The target was the ATP-dependent DNA helicase RecG from Georgenia, possibly a single domain of it.

Target sequence: MAEAPSRRRTRVVGVLVAVTYRPSGSPVGLVGRLTDGRTEVDLVWLGRREIPGIAPGRRLVAEGVVYTGGLRPTIFNPAYRLLREDS

Starting nanobody (VHH) sequence, numbered sequentially like the target: QVQLVETGGGLVQPGGSLRLSCTASHFFIIVSDMNWVRQAPGKGLEWLSSIDAIEDTLTYADSVKGRFTISRDNAKNTLYLQMNSLQPDDTAVYFCARTPHGIGDGDKPYWGQGTQVTVSS

Predicted structure:
């Protein structure tokens, strides 16, 4: 199911391990690398420089269409929710 | 490459307690749906308890509710099952399992080798 090459909406849960802004190039926007410890996916918020709470170490759930044409699976402009931090 | 290793099983008398551990390698349990299941001799698999990755909701089968407690230690990447008030019917091989969740890694569940729990008087 999830291994098909379709462009269907997918829900992923992970920890952000890197957050970078790309002021020029393709794509331009804030890029968060999300991992579950095994695989990585890039979350790209086009045209955003920063998003409150989006920082390395945060858990989040994201949903969107996964594109596989680049170096890494990528979800553009995902629906997302920041999950609880451990204290 | 993903591994789950269960430990903590053994022989106990009725009414006794054990804590099972399941240490994960090459994925983070804090962002995974995790489960405990068991298989009694000659029986099928029985789901016991889960913790979900999103809401951290704990769920239990009626057969163990009130006696078993699922928990995790995210720093050790380890899932636990505290088992109290054990009875002979709890004798089984206990497995931890990761429910598939995510991109590109397929739909296959990941299982540990299991740990034997024997409750006998």
């Amino acid at each position: 199911m999830a291994e098909a090459p379709s462009r269907r909406r997918t829900r992923v849960v992970g920890v952000l391990v890197a957050v970078t802004y790309r002021p020029s190039g393709s794509p331009v926007g804030l890029v968060g690398r999300l991992t579950d410890g095994r695989t990585e996916v890039d979350l790209v918020w086009l045209g955003r420089r920063e998003i409150p709470g989006i920082a390395p170490g945060r858990r989040l759930v994201a949903e969107g269409v996964v594109y596989t044409g680049g170096l890494r699976p990528t979800i553009f402009n995902p629906a997302y929710r920041l999950l609880r931090e451990d204290s | 490459q993903v591994q789950l290793v269960e430990t903590g099983g053994g022989l106990v008398q009725p009414g006794g307690s054990l804590r099972l551990s399941c240490t994960a390698s090459h994925f983070f349990i804090i962002v995974s749906d995790m489960n405990w299941v068991r298989q009694a001799p000659g029986k099928g698999l029985e789901w016991l308890s889960s913790i979900d990755a999103i809401e951290d909701t704990l769920t239990y089968a009626d057969s163990v509710k009130g006696r078993f407690t699922i928990s995790r230690d995210n720093a050790k990447n380890t899932l636990y099952l505290q088992m109290n008030s054990l009875q002979p019917d709890d004798t089984a091989v206990y497995f931890c399992a990761r429910t598939p969740h995510g991109i590109g890694d397929g739909d296959k569940p990941y299982w540990g080798q299991g740990t034997q729990v024997t409750v006998s008087s």

All structures and effects on binding reported here came from computation, not from experiment.

The first mutant carried H26Q in the binder's CDR1, where the histidine only grazed target loop residues G37 and R38. Evaluation of the edit suggested essentially unchanged binding, and the starting design remained the incumbent, the best design so far and the parent of the next mutant. The glutamine made the same marginal contacts, which probably explained the tolerance.

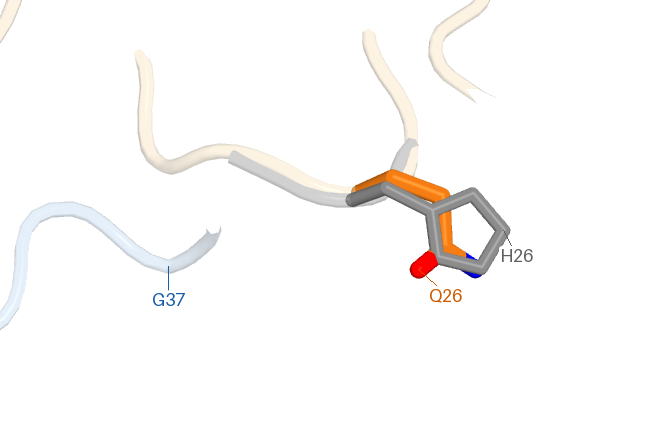
H26Q is shown beside target G37, with the old side chain in gray, the new one in orange and the target in blue. Here and below, any dashes link polar atoms that lie close in one sampled model; only those that persist from model to model count as bonds in the text.

S32F and D56W were made together. S32 in CDR1 had no persistent target contact, while D56 in CDR2 formed a salt bridge with target R59. Carrying both edits, the binder improved in predicted binding and became the incumbent. F32 rested against target D36, and W56 lay across target R59, R84, E85 and D86. Binder I54 gained a backbone hydrogen bond to target R59, binder R72 no longer sat near that like charge, and binder R98 lost its salt bridge to target D36. Added aromatic packing plausibly outweighed the lost ion pairs, although this mutant did not separate the two edits.

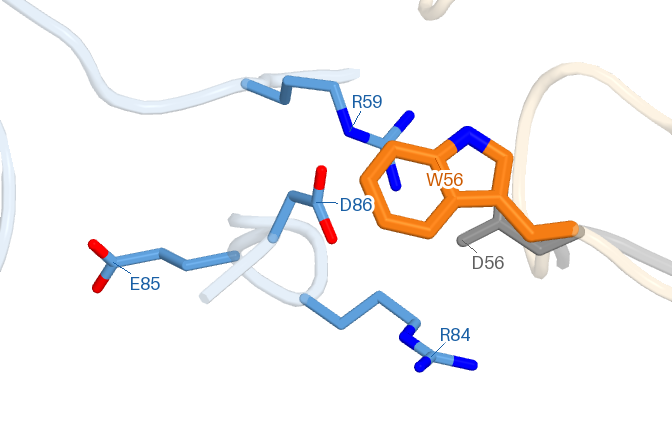
D56W is shown with target R59, R84, E85 and D86.

D105G removed a CDR3 side chain that lay against target R38 and formed a salt bridge with it. The mutant was predicted to bind about as strongly as the incumbent and was not kept. The glycine made no lasting contact, binder I30 reached target V15, and binder I103 left target P73. The salt bridge may have contributed little, or its loss may have been offset.

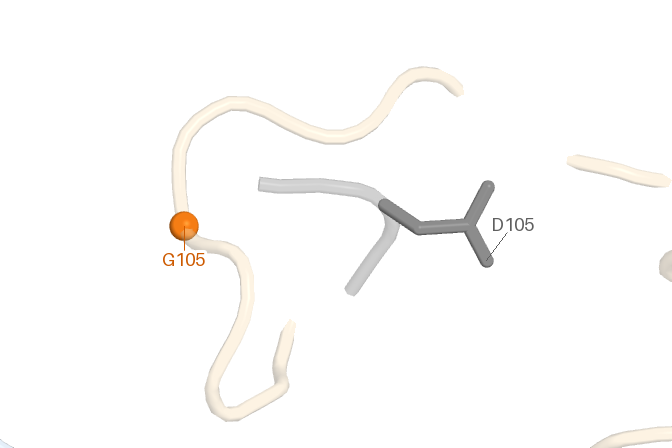
D105G is shown with the old binder superimposed on the new pose.

F27I and W56S replaced a CDR1 phenylalanine that skimmed target D36 and G37 and the tryptophan that covered target R59 and R84 through D86. Introducing them lowered predicted affinity sharply, and the incumbent stood. No reliable bound arrangement emerged. Serine was probably too small to stand in for tryptophan, but the edit at position 27 could also have contributed.

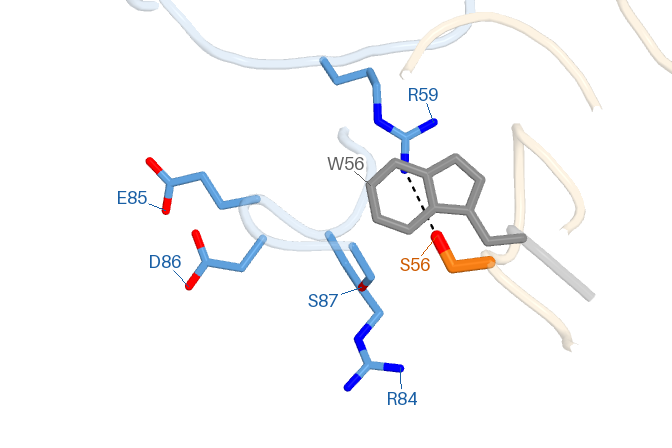
W56S is shown with target R59, R84, E85, D86 and S87.

F27R was paired with V31E. Whereas F27 lay at the margin of target D36 and G37, V31 sat among target V13, G14, D36 and R59. With both edits in place, predicted binding fell far below the incumbent's. The binder could not be placed with confidence. A carboxylate between a nonpolar strand and target D36 would likely be unfavorable, though its effect could not be distinguished from that of F27R.

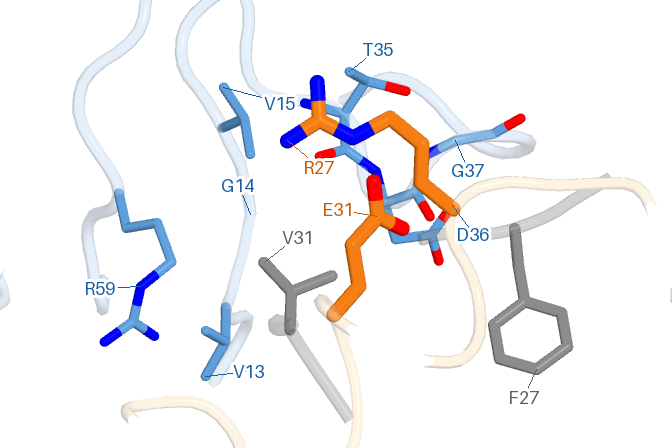
V31E and F27R are overlaid on the earlier pose near target V13, G14, D36, G37 and R59.

G102A and I103Q altered CDR3, where G102 lightly brushed target T10, R11 and V12, and I103 contacted target T10, V12, V41, V66 and P73. Predicted affinity was roughly at parity, so the incumbent was retained. A102 had no stable contact, and Q103 kept only target V12 and V41. Binder V2 and H101 lost their contacts with target R38 and V13, respectively. The glutamine's methylene groups may have preserved enough packing against the valines.

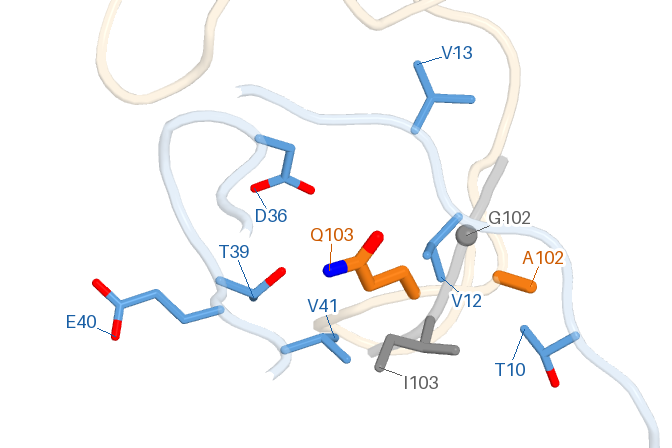
I103Q and G102A are shown with target T10, V12, V13, D36 and T39 through V41.

F32N and W56D exchanged two aromatic residues for small polar ones. F32 had contacted target D36, and W56 target R59 and R84 through D86. Assessment of the pair suggested much poorer binding than the incumbent's. N32 made no sustained contact. D56 restored the salt bridge to target R59, but that arginine again lay near binder R72 and lost its backbone hydrogen bond with binder I54. CDR3 also lost packing against target R38 and P73. The ion pair appeared to be a poor substitute for aromatic surface.

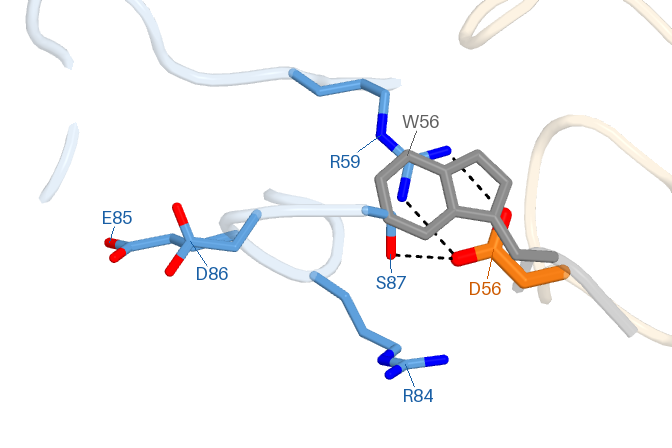
W56D is shown with target R59, R84, E85, D86 and S87.

W56R changed only the tryptophan that spanned target R59 and the loop from R84 to D86. Carrying it, the binder was impaired in predicted binding relative to the incumbent. R56 contacted target R84 and D86 and formed a salt bridge with the latter, but brought its charge close to target R59 and R84. Binder R72 again neared target R59, and binder I54 lost its hydrogen bond there. This patch of mixed charge seemed to suit a broad neutral ring better than another cation.

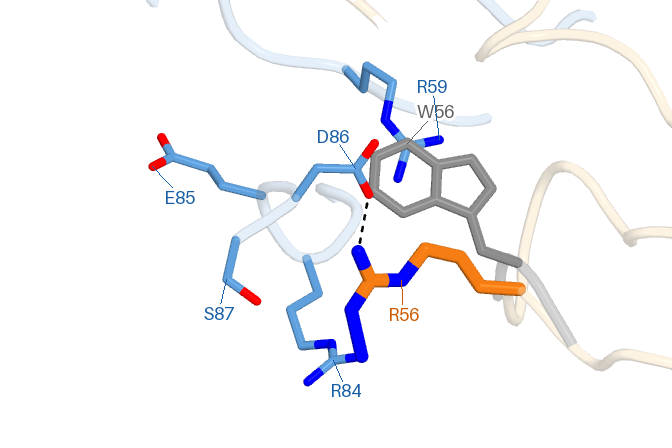
W56R is shown with target R59, R84, E85, D86 and S87.

D107G removed a CDR3 carboxylate that had no regular partner on the target. The mutant was expected to bind about as strongly as the incumbent, which stayed in place. The glycine likewise made no lasting contact, consistent with a position outside the interface.

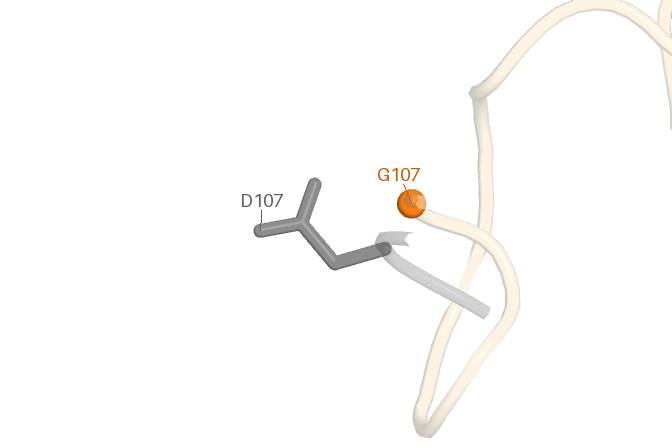
D107G is shown in close-up on the binder.

I54N replaced a CDR2 residue that leaned on target V13 and made a backbone hydrogen bond to target R59. Introducing it greatly lowered computed affinity relative to the incumbent. The mutant gave no dependable model of the complex. Because asparagine is similar in size but polar, the likely cause was lost hydrophobic contact with the target's strands.

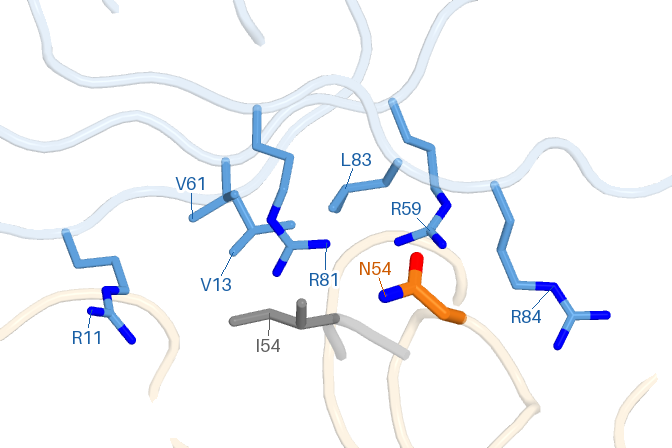
I54N is overlaid on the earlier pose near target V13, R59, V61, R81 and L83.

I30D and H101L affected separate loops. I30 in CDR1 lay against target R59 and made a backbone hydrogen bond to it, while H101 in CDR3 contacted target V13. With these edits in place, predicted binding dropped steeply from the incumbent's level. The binding mode became uncertain, so no contacts explained the loss, and either edit could have caused it.

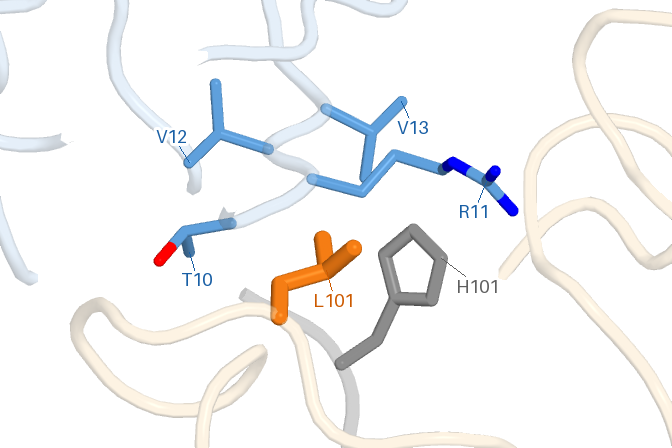
H101L is shown with target T10, R11, V12 and V13.

V31K and A53E placed charges where V31 had met target V13, G14, D36 and R59, and where A53 in CDR2 had made a backbone hydrogen bond to target R59. The result was a large loss of predicted affinity against the incumbent. No trustworthy pose was obtained. Both new residues had opposite charges nearby on the target, but one or both may have been too long or too costly to desolvate.

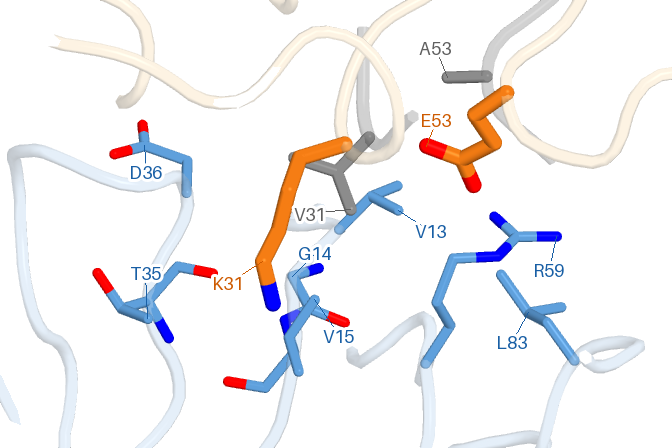
V31K and A53E are overlaid on the earlier pose near target V13, G14, D36, R59 and L83.

I30V shortened the side chain lying on target R59, and E55R reversed a CDR2 charge that had paired with target R81. Evaluation suggested poorer binding than the incumbent's. V30 kept both its packing and its backbone hydrogen bond, whereas R55 found no stable partner and binder I54 lost its bond to target R59. The broken salt bridge was the more apparent explanation, although neither edit was tested alone.

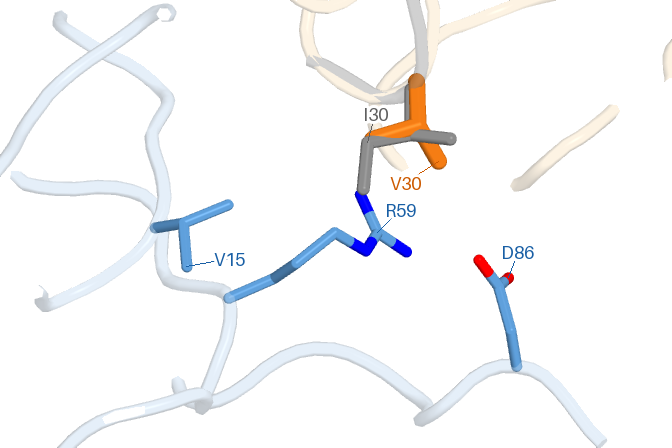
I30V is shown with target V15, R59 and D86.

F27K was a single edit of the phenylalanine that only brushed target D36 and G37. Carrying it, the binder was severely impaired in predicted binding compared with the incumbent. Its position on the target could not be resolved, and the ring's slight contacts did not explain so large an effect. F27 may instead have supported the shape of CDR1, which would also fit the mutants containing F27I and F27R.

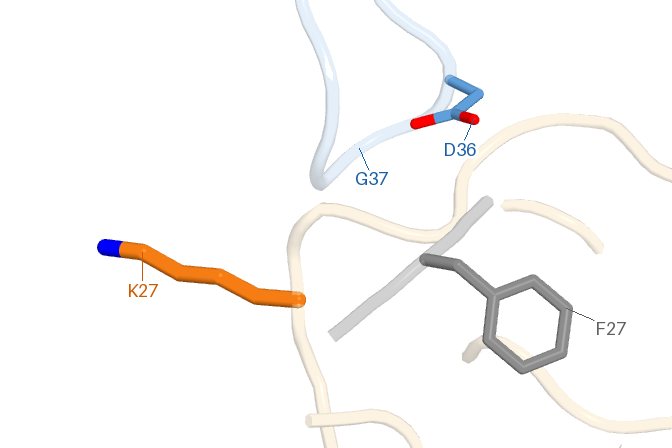
F27K is overlaid on the earlier pose beside target D36 and G37.

P100G and H101Y changed adjacent CDR3 residues. P100 had no persistent target contact, and H101 lay against target V13. The mutant was predicted to bind more strongly than the incumbent and replaced it. G100 still had no regular partner, but Y101 extended along target R11, V12 and V13 and formed a main-chain hydrogen bond with V13. Binder I103 left target P73 and gained contact with target T35 and D36, including a backbone hydrogen bond to D36, while binder D105 disengaged from target R38. The larger ring, a more flexible backbone, or both may have let CDR3 settle along the strand.

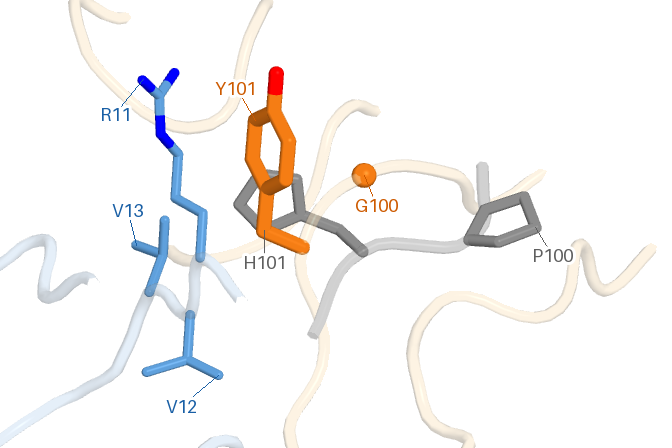
H101Y and P100G are shown with target R11, V12 and V13.

F28Q and V31R both lay in CDR1. F28 had covered target D36 and G37 and shared a main-chain hydrogen bond with D36, and V31 had contacted target V13, G14, D36 and R59. Introducing the pair lowered predicted affinity far below the incumbent's. The complex could not be modelled reliably. The result fitted a poor tolerance for charge at position 31, but loss of the F28 ring was also a plausible cause.

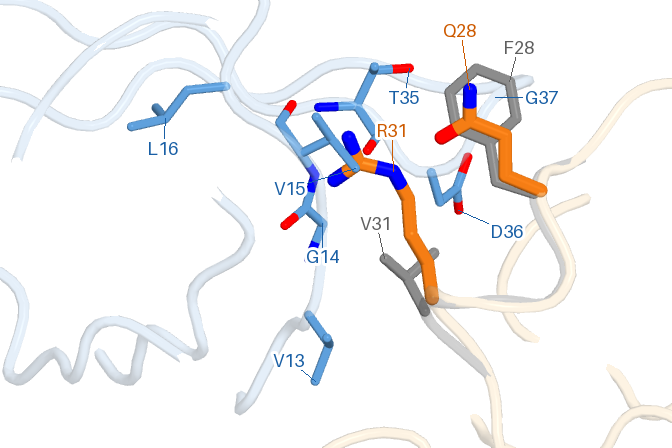
V31R and F28Q are overlaid on the earlier pose near target V13 through L16 and T35 through G37.

W56Q put a neutral amide in place of the indole that lay over target R59 and R84 through D86. With it in place, predicted binding fell, and the incumbent was kept. Q56 only skimmed target R59 and R84. Binder I30 and I54 both lost their backbone hydrogen bonds to target R59, although I54 gained contact with target V13. Besides supplying surface, the tryptophan may have held that arginine in position for those bonds.

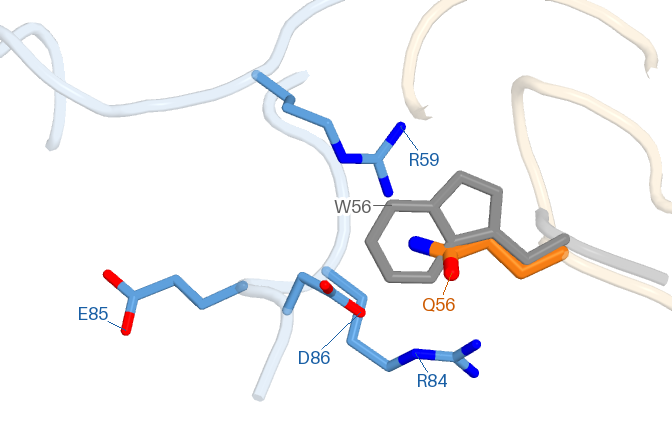
W56Q is shown with target R59, R84, E85 and D86.

W56N was combined with I103K. W56 had covered target R59 and R84 through D86, and I103 had nestled among target V12, L34 through D36 and T39 through V41. The pair gave a large predicted loss of affinity against the incumbent. No credible bound structure resulted. Losing the indole probably contributed, and a lysine beside the target's aliphatic side chains may have added to the cost.

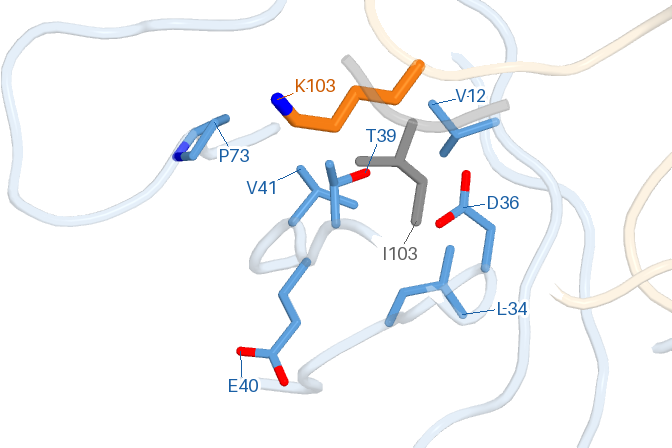
I103K is shown with target V12, L34, D36, T39, E40, V41 and P73.

D105G was tested again, now in a binder whose D105 had no sustained target contact. Evaluation suggested better binding, and the mutant became the incumbent. G105 made no lasting contact either. Binder I30 and I54 gained packing against target V15 and V13, respectively, and binder Y101 gained a hydrogen bond to target R11 while losing its contact with target V12 and its main-chain bond to target V13. The benefit was presumably indirect: glycine may have eased the CDR3 conformation, this time with no salt bridge to give up.

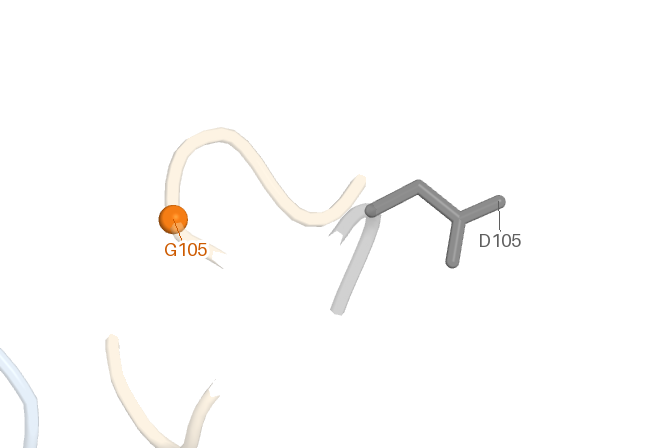
D105G is shown with the old binder superimposed on the new pose.

The best design overall carried S32F, D56W, P100G, H101Y and D105G. It had a confidently modelled interface and was predicted to bind far better than the starting design.

Final sequence: QVQLVETGGGLVQPGGSLRLSCTASHFFIIVFDMNWVRQAPGKGLEWLSSIDAIEWTLTYADSVKGRFTISRDNAKNTLYLQMNSLQPDDTAVYFCARTGYGIGGGDKPYWGQGTQVTVSS

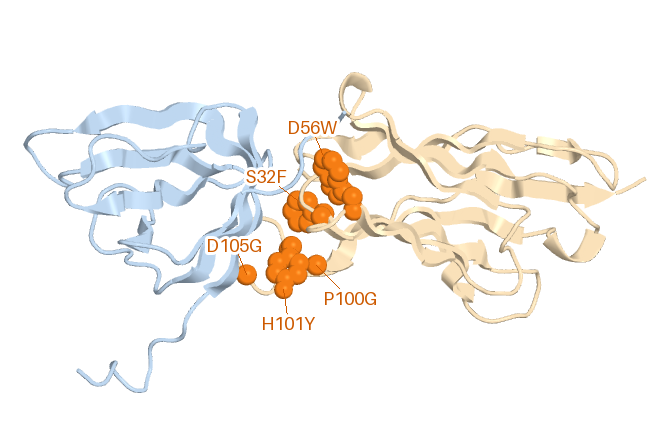
The whole final complex is shown with the target in pale blue, the binder in pale orange and side chains differing from the start as orange spheres.

The predictions favored a binder that laid aromatic and aliphatic side chains on this target and made backbone hydrogen bonds to target V13, D36 and R59. Single edits gave the clearest support for binder W56 across target R59 and the R84 to D86 loop, hydrophobic I54 against target V13, and F27, probably as a support for CDR1. Evidence from paired edits was less direct, but favored aromatic F28 and F32 at target D36, aliphatic I30 and V31 between target R59 and the V13 to V15 strand, and acidic E55 opposite target R81. In CDR3, the preferred combination was G100 with Y101 along target R11 and V13, and G105 helped once that pair was present. Binder I103 filled the site around target V12, L34 and V41, although glutamine was tolerated there alongside G102A in an earlier background.

The predictions disfavored small or charged replacements for binder W56, asparagine at 54, lysine at 27, and every mutant with a charge at 31, even though the target offered charged partners nearby. Edits at the binder's peripheral positions 26 and 107 made little predicted difference.